# Editing a nanobody against the endoribonuclease YbeY

The nanobody covered a mixed surface on YbeY from the Patescibacteria group: strands bearing hydrophobic and acidic side chains, a helical stretch with positive charges, and neighbouring loops. Every structure here, and every gain, loss or tie, came from computation rather than measurement.

Target: MRIEFYYLPKSINLDFLKKVIGIVLREEKKIDSEINVIFLSKRQIEKLNFNYRKKQESTDVLSFKADNQFSTEDRNYLGELVVCFPYIKDNAKQFEQSLKKELASVLIHGVLHLLGYNHEIRGKDSKIMMAKQEKYLLII

Starting nanobody: QVQLVESGGGLVQPGRSLRLSCAASGYTFDILSMAWYRQAPGKQRELVASILLIRNRKYADSVKGRFTISRDNGKNTVYLQMNSLKPEDTAVYYCNVDGTDYWGQGTQVTVSS

This is the structural model for those sequences.
Amino acid sequence: MRIEFYYLPKSINLDFLKKVIGIVLREEKKIDSEINVIFLSKRQIEKLNFNYRKKQESTDVLSFKADNQFSTEDRNYLGELVVCFPYIKDNAKQFEQSLKKELASVLIHGVLHLLGYNHEIRGKDSKIMMAKQEKYLLII
Amino acid sequence: QVQLVESGGGLVQPGRSLRLSCAASGYTFDILSMAWYRQAPGKQRELVASILLIRNRKYADSVKGRFTISRDNGKNTVYLQMNSLKPEDTAVYYCNVDGTDYWGQGTQVTVSS
Repeated sequence: MRIEFYYLPKSINLDFLKKVIGIVLREEKKIDSEINVIFLSKRQIEKLNFNYRKKQESTDVLSFKADNQFSTEDRNYLGELVVCFPYIKDNAKQFEQSLKKELASVLIHGVLHLLGYNHEIRGKDSKIMMAKQEKYLLII
Repeated sequence: QVQLVESGGGLVQPGRSLRLSCAASGYTFDILSMAWYRQAPGKQRELVASILLIRNRKYADSVKGRFTISRDNGKNTVYLQMNSLKPEDTAVYYCNVDGTDYWGQGTQVTVSS
């Protein structure tokens, strides 16, 4: 697997991030996948959320699936995962949650979206995604 | 202010290739989607290709499989590799930073016998 990180906050343990994402990819039988993980500020992710989701608000994570129709180099490329660490920190503090657990939960959720699972569609697919997210969080 | 400098255009024969570059300078800007547009004489400016923050790409149907967009965020530069050029690709090519009204002066691409 190839996981590239951009603008990683110095307080975040890189090996932990690789472990969390690696567990999801291994369990999903996608070990050869490539993902780019980009850390942005609240302001930056808010712009993306407005431009691509039409929501004028910040968020903890956005998943952008790759369009690989015309490139063999991108055959295993899943896409870009945009993470807002300041938002995750605020949520962890506000809800008295472990920062490490909150970050892991957000990453697992984001990677499952890159793999094609959809939390927002009711029915079987939504239940499968939530069950997988709970399973993988326990393995960490 | 933002300056966008396109380069790499020229006159080429059908079937040949060109590589366009767009360098952003004059400030540090937020990393957002970057795009190439083109405008042929008497026509509206149209999206050719876009690239999200790092690697996610989108292409107009007319250029899929022939053109490749890429970027180097260390240099604030985006590229357009244009293969198998056709006369209908003749246009002025512009780059744009998503969410802004910043455009370069463009670079002419002419595909002719």

Numbering runs sequentially along each chain, without an antibody scheme. Edits were always to the binder, and each trial was built on the best design so far, called the baseline.

## Trial 1: I54L and N56Q

With I54L and N56Q, the modelled complex seemed about as tightly bound. In CDR2, Leu54 kept isoleucine's packing on the target's Tyr6, Asn36 and Ile38. Gln56 still hydrogen-bonded to the target's Phe64 backbone and Glu80, but gave up asparagine's bonds to Lys65 and Tyr77. Extra packing elsewhere may have offset this, and the baseline stayed.

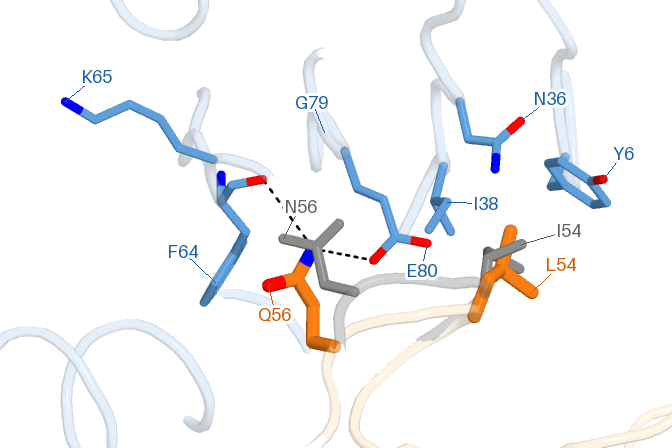
I54L and N56Q near the target's Tyr6, Ile38, Phe64 and Glu80, with old side chains gray, new ones orange and target residues blue. The close-ups each come from a single predicted structure, whose polar contacts are dashed; the text counts only contacts that most of the models share.

## Trial 2: L52R and I54L

As a result of L52R and I54L, predicted affinity fell sharply. No reliable binding arrangement emerged. CDR2's Leu52 had rested against the target's Tyr52, Phe64 and Glu80. Since I54L had been tolerated before, the likelier problem was a long, charged arginine at a largely aromatic spot.

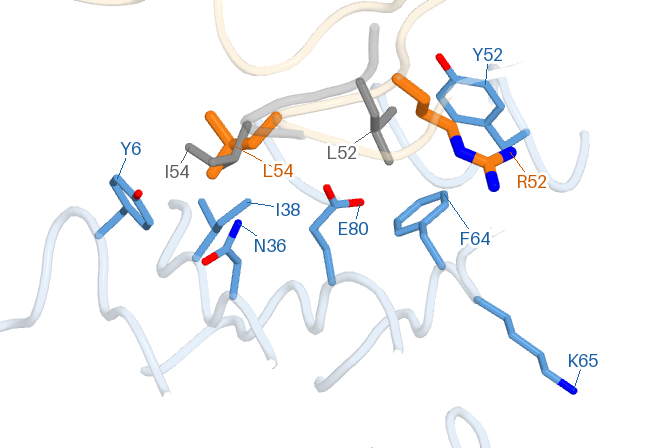
L52R and I54L near the target's Ile38, Tyr52, Phe64 and Glu80.

## Trial 3: D30W, S33Q and N56L

With D30W, S33Q and N56L in place, the binder was predicted to bind better. In CDR1, Trp30 traded salt bridges with the target's Arg43 and Lys47 for packing on Tyr7, Ile38 and Leu40. Gln33 lay against the target's Tyr52, which serine had only grazed, and added a backbone hydrogen bond. Leu56 replaced asparagine's hydrogen bonds with packing on the target's Phe64, Ala66 and Glu80.

Covering more nonpolar surface probably helped, though no edit could be credited alone. All three entered the baseline.

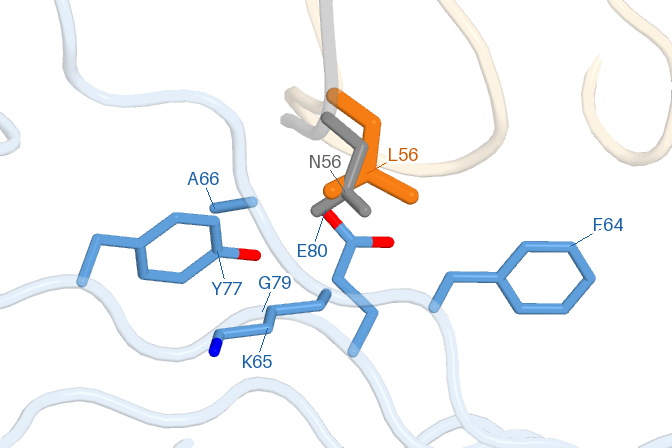
N56L beside the target's Phe64, Ala66, Tyr77 and Glu80.

## Trial 4: L53I and L56M

What L53I and L56M did, basically, was greatly reduce predicted binding. The binder could not be placed with confidence. Both CDR2 leucines had touched the target's Phe64 and Glu80, with Leu53 also reaching Val82. The replacements were hydrophobic too, so shape may have mattered here.

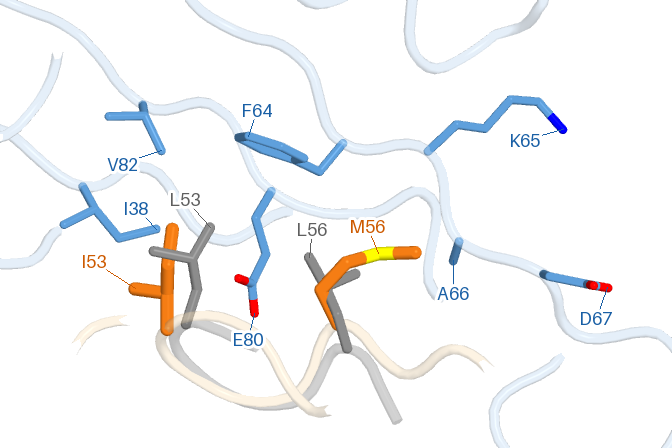
L53I and L56M near the target's Phe64, Ala66, Glu80 and Val82.

## Trial 5: L32F and D98E

L32F and D98E left the binder less sticky toward the target in the model. Leu32 in CDR1 had leaned on the target's Lys47, while Asp98 in CDR3 had brushed its Tyr52. Both replacements merely grazed the target's Asn51. The binder's Gln33 and Leu52 also lost interactions with Tyr52, suggesting that the larger side chains unsettled their neighbours. Neither was kept.

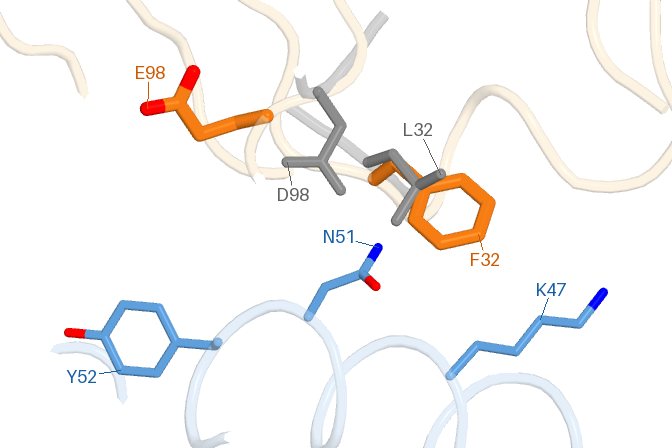
L32F and D98E near the target's Lys47, Asn51 and Tyr52.

## Trial 6: W30I and L56I

With W30I and L56I, the modelled complex seemed more tightly bound. Of tryptophan's target contacts, Ile30 kept only Tyr7, but the binder's Leu32 now reached the target's Leu40 and Leu48. Ile56 retained leucine's packing and added the target's Gly79. A smaller residue at 30 may have let CDR1 settle while isoleucine fitted the strands more closely. This became the baseline.

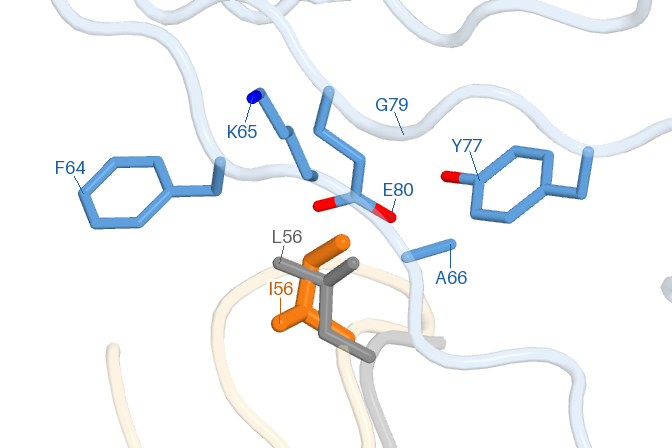
L56I beside the target's Phe64, Ala66, Gly79 and Glu80.

## Trial 7: F29D and L32F

As a result of F29D and L32F, predicted affinity rose. Phe29 in CDR1 had lacked a lasting partner, whereas Asp29 formed a salt bridge with the target's Arg43 and a hydrogen bond to Gln44. Phe32 left the target's Leu40 and spread across Gln44, Lys47, Leu48 and Tyr52, a helical surface broad enough for a ring.

L32F had also featured in the weaker trial 5, so its value apparently depended on the accompanying residues. Both edits were carried forward.

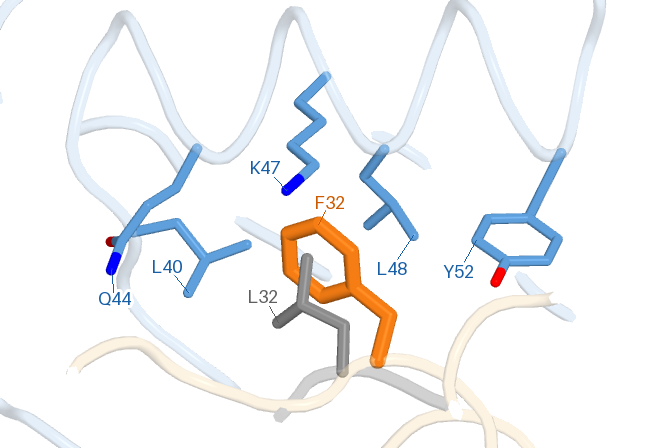
L32F among the target's Leu40, Gln44, Lys47, Leu48 and Tyr52.

## Trial 8: L53F, R57E and D98A

With L53F, R57E and D98A in place, the binder was expected to bind far worse. The model found no convincing arrangement. Leu53 had fitted against the target's Leu48, Phe64 and Val82, CDR2's Arg57 had paired with Asp74, and Asp98 had by now hydrogen-bonded to the target's Tyr52. Crowding, charge repulsion and a missing hydrogen bond were all possible causes.

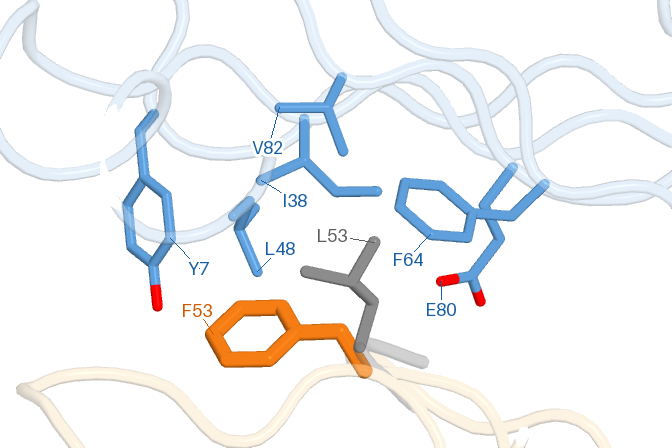
L53F near the target's Leu48, Phe64 and Val82.

## Trial 9: I30F and R57Y

The net effect of I30F and R57Y was to reduce predicted binding. Phe30 touched the target's Tyr7, whereas isoleucine had come to rest on Gln44. Tyr57 hardly reached the target's Asp74 and, being uncharged, could not replace arginine's salt bridge. That loss plausibly contributed, and the baseline stood.

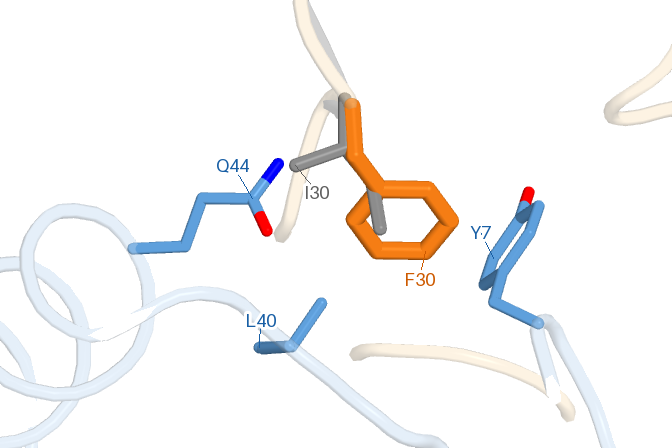
I30F near the target's Tyr7, Leu40 and Gln44.

## Trial 10: F32E, I54G and I56R

F32E, I54G and I56R made the binder far less sticky in the prediction. No dependable complex emerged. Together they took the ring off the target's helical surface, removed the side chain covering its Tyr6 and Ile38, and put a charge beside its Phe64 and Ala66. So much lost hydrophobic packing probably explained the result.

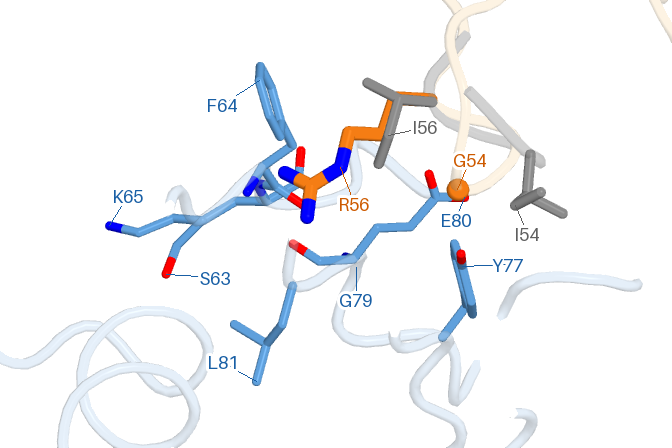
I54G and I56R, with the variant laid onto the baseline's pose, near the target's Phe64, Tyr77 and Glu80.

## Trial 11: R57D and D98Y

With R57D and D98Y, the modelled complex seemed much more loosely bound. Asp57 hydrogen-bonded to the backbone of the target's Asp67 in place of arginine's salt bridge with Asp74. Tyr98 scarcely touched the target's Tyr52, losing aspartate's hydrogen bond. The binder shifted, and its Phe32 slid toward the target's Phe64 and Val82. A negative charge likely suited this acidic loop poorly.

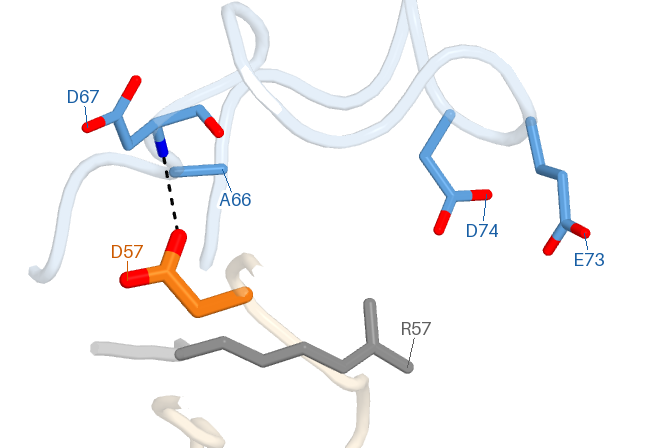
R57D near the target's Asp67, Glu73 and Asp74.

## Trial 12: D29F and I56N

As a result of D29F and I56N, much predicted affinity was lost. Both restored starting residues. Phe29 again found no steady partner, forfeiting the target's Arg43 and Gln44. Asn56 exchanged isoleucine's packing for a hydrogen bond to the target's Lys65 backbone. The binder's Phe32 also lost part of its helical contact, hinting that these positions supported one another.

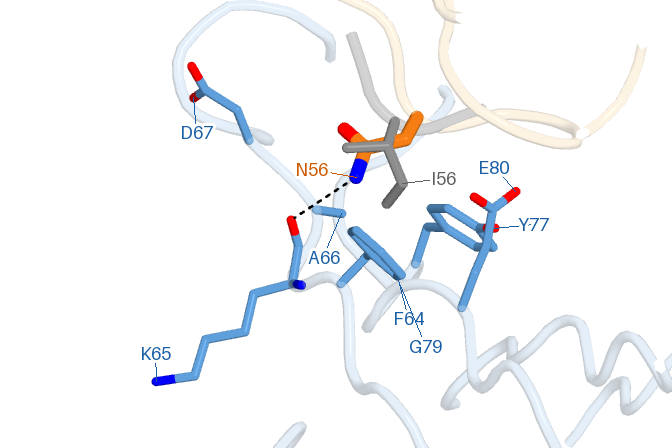
I56N beside the target's Phe64, Lys65, Ala66 and Glu80.

## Trial 13: D29E and D98Y

With D29E and D98Y in place, the binder was predicted to bind worse. Glu29 kept the salt bridge to the target's Arg43 and added Lys47, but lost the hydrogen bond to Gln44. Tyr98 again gave up the bond to the target's Tyr52, and the binder's Phe32 lost contact with that tyrosine. The extra charge pairing apparently did not compensate.

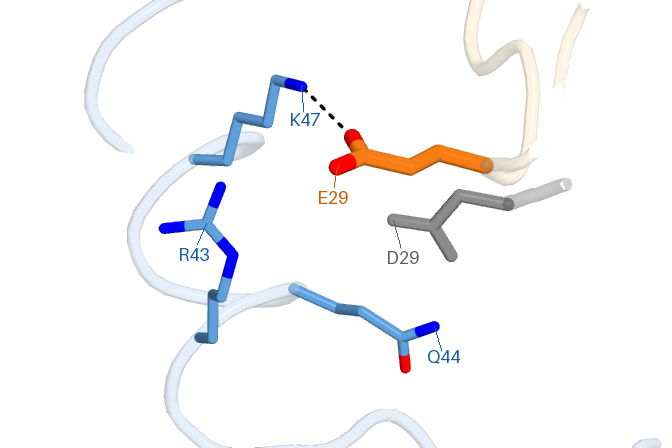
D29E beside the target's Arg43, Gln44 and Lys47.

## Trial 14: L52I and D98L

What L52I and D98L did was cut predicted binding sharply. Ile52 touched the target's Tyr52 and Phe64 just as leucine had, while Leu98 lay against Tyr52 without aspartate's hydrogen bond. CDR1 also lost some contacts with the target's Gln44 and Lys47. These modest changes did not fully explain so large a drop.

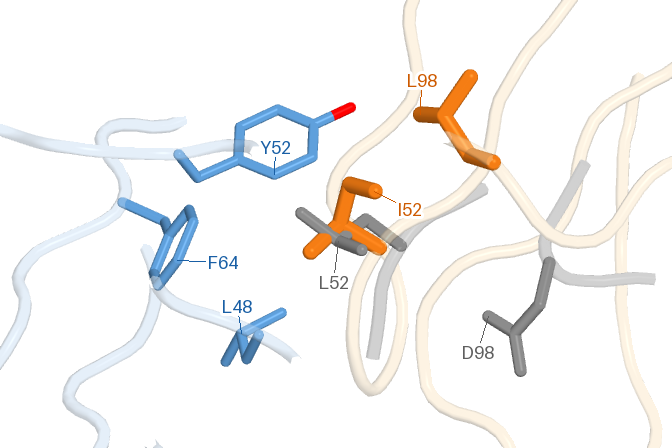
L52I and D98L near the target's Leu48, Tyr52 and Phe64.

## Trial 15: L53P and I56V

L53P and I56V rendered the binder far less sticky in the model. Its placement became uncertain. Both original residues had packed around the target's Phe64. Proline may have distorted CDR2, while the shorter valine may have left a gap beside the target's Ala66 and Gly79.

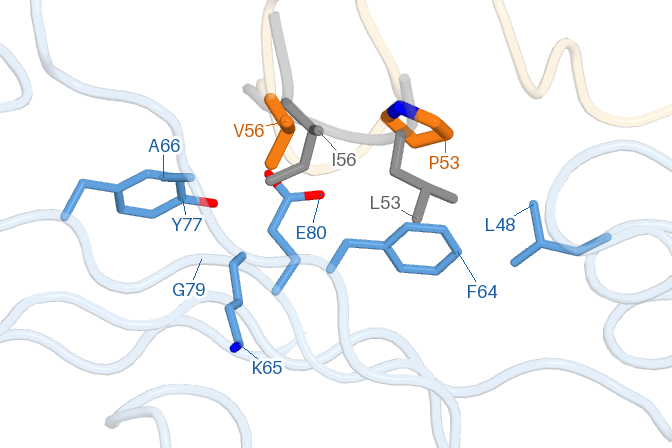
L53P and I56V, with the variant laid onto the baseline's pose, near the target's Leu48, Phe64 and Gly79.

## Trial 16: D29I and R55H

With D29I and R55H, the modelled complex seemed far more loosely bound. Ile29 lost aspartate's hold on the target's Arg43 and Gln44. In CDR2, His55 kept arginine's contacts with the target's Tyr77 and Glu80, but offered only a hydrogen bond to Asp74 in place of salt bridges with Glu34 and Asp74. Shorter and mostly neutral, histidine was probably a poor substitute.

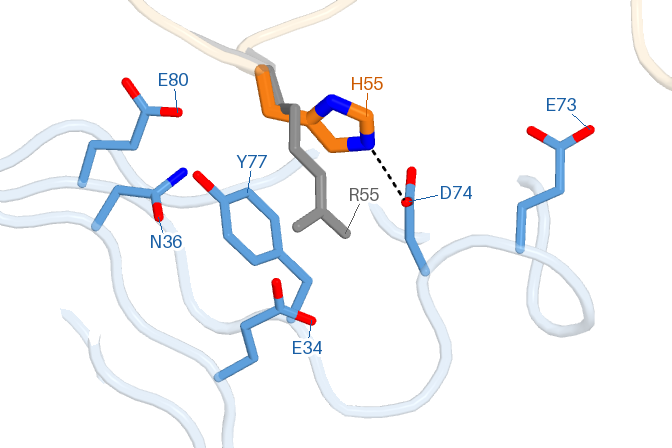
R55H near the target's Glu34, Asp74, Tyr77 and Glu80.

## Trial 17: F32L and R55E

As a result of F32L and R55E, predicted affinity dropped steeply. No trustworthy arrangement was found. Leucine offered less surface to the target's helical stretch, but had been compatible with earlier baselines. The stronger suspect was Glu55, a negative charge where arginine had paired with the target's Glu34 and Asp74.

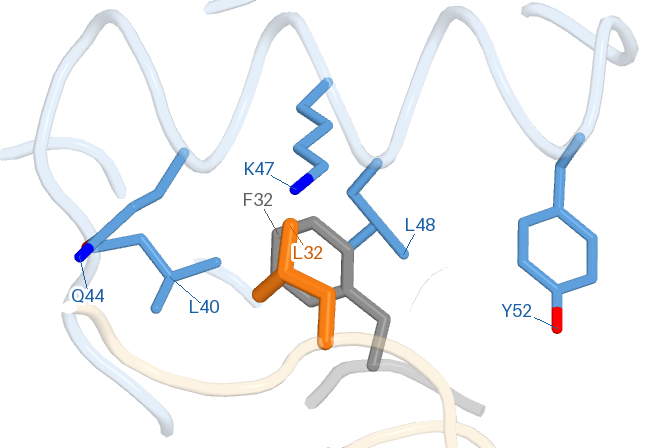
F32L near the target's Gln44, Lys47, Leu48 and Tyr52.

## The resulting design

The overall best came from trial 7 and carried F29D, D30I, L32F, S33Q and N56I. It was predicted to bind far better than the start, with a confidently modelled interface.

Final nanobody: QVQLVESGGGLVQPGRSLRLSCAASGYTDIIFQMAWYRQAPGKQRELVASILLIRIRKYADSVKGRFTISRDNGKNTVYLQMNSLKPEDTAVYYCNVDGTDYWGQGTQVTVSS

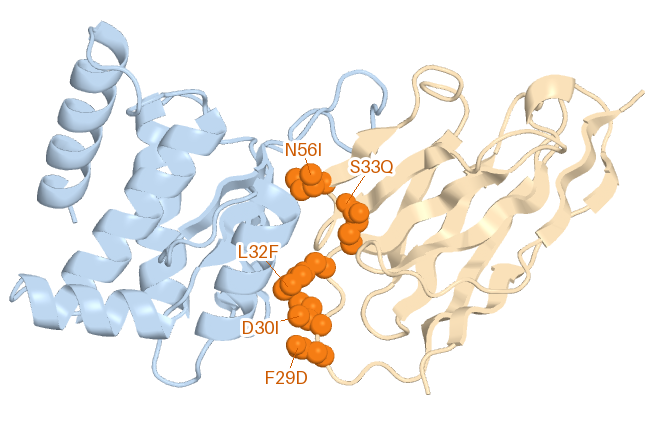
The whole final complex, with the target pale blue, the binder pale orange and side chains that differ from the start as orange spheres.

## What this target wants from a binder

The predictions favored a hydrophobic CDR2 with charged partners at the edges. Leu52, Leu53 and Ile56 surrounded the target's Phe64, while Ile54 covered its Tyr6 and Ile38 and made a backbone hydrogen bond to Glu80. Leucine also seemed acceptable at 54. Arg55 and Arg57 supplied positive charge for the target's Asp74, with Arg55 also reaching Glu34.

On the helical side, the predictions favored Asp29 facing the target's Arg43, a compact Ile30 and, in that setting, an aromatic Phe32. The binder's Gln33 packed against the target's Tyr52, and Asp98 hydrogen-bonded to it.

The things to avoid were acids at 55 or 57, charges at the hydrophobic positions, and loss of the aspartates at 29 and 98. Even conservative swaps at 52 and 53 appeared in much weaker predicted designs. Since every trial combined edits, these preferences remained inferences about residues working together.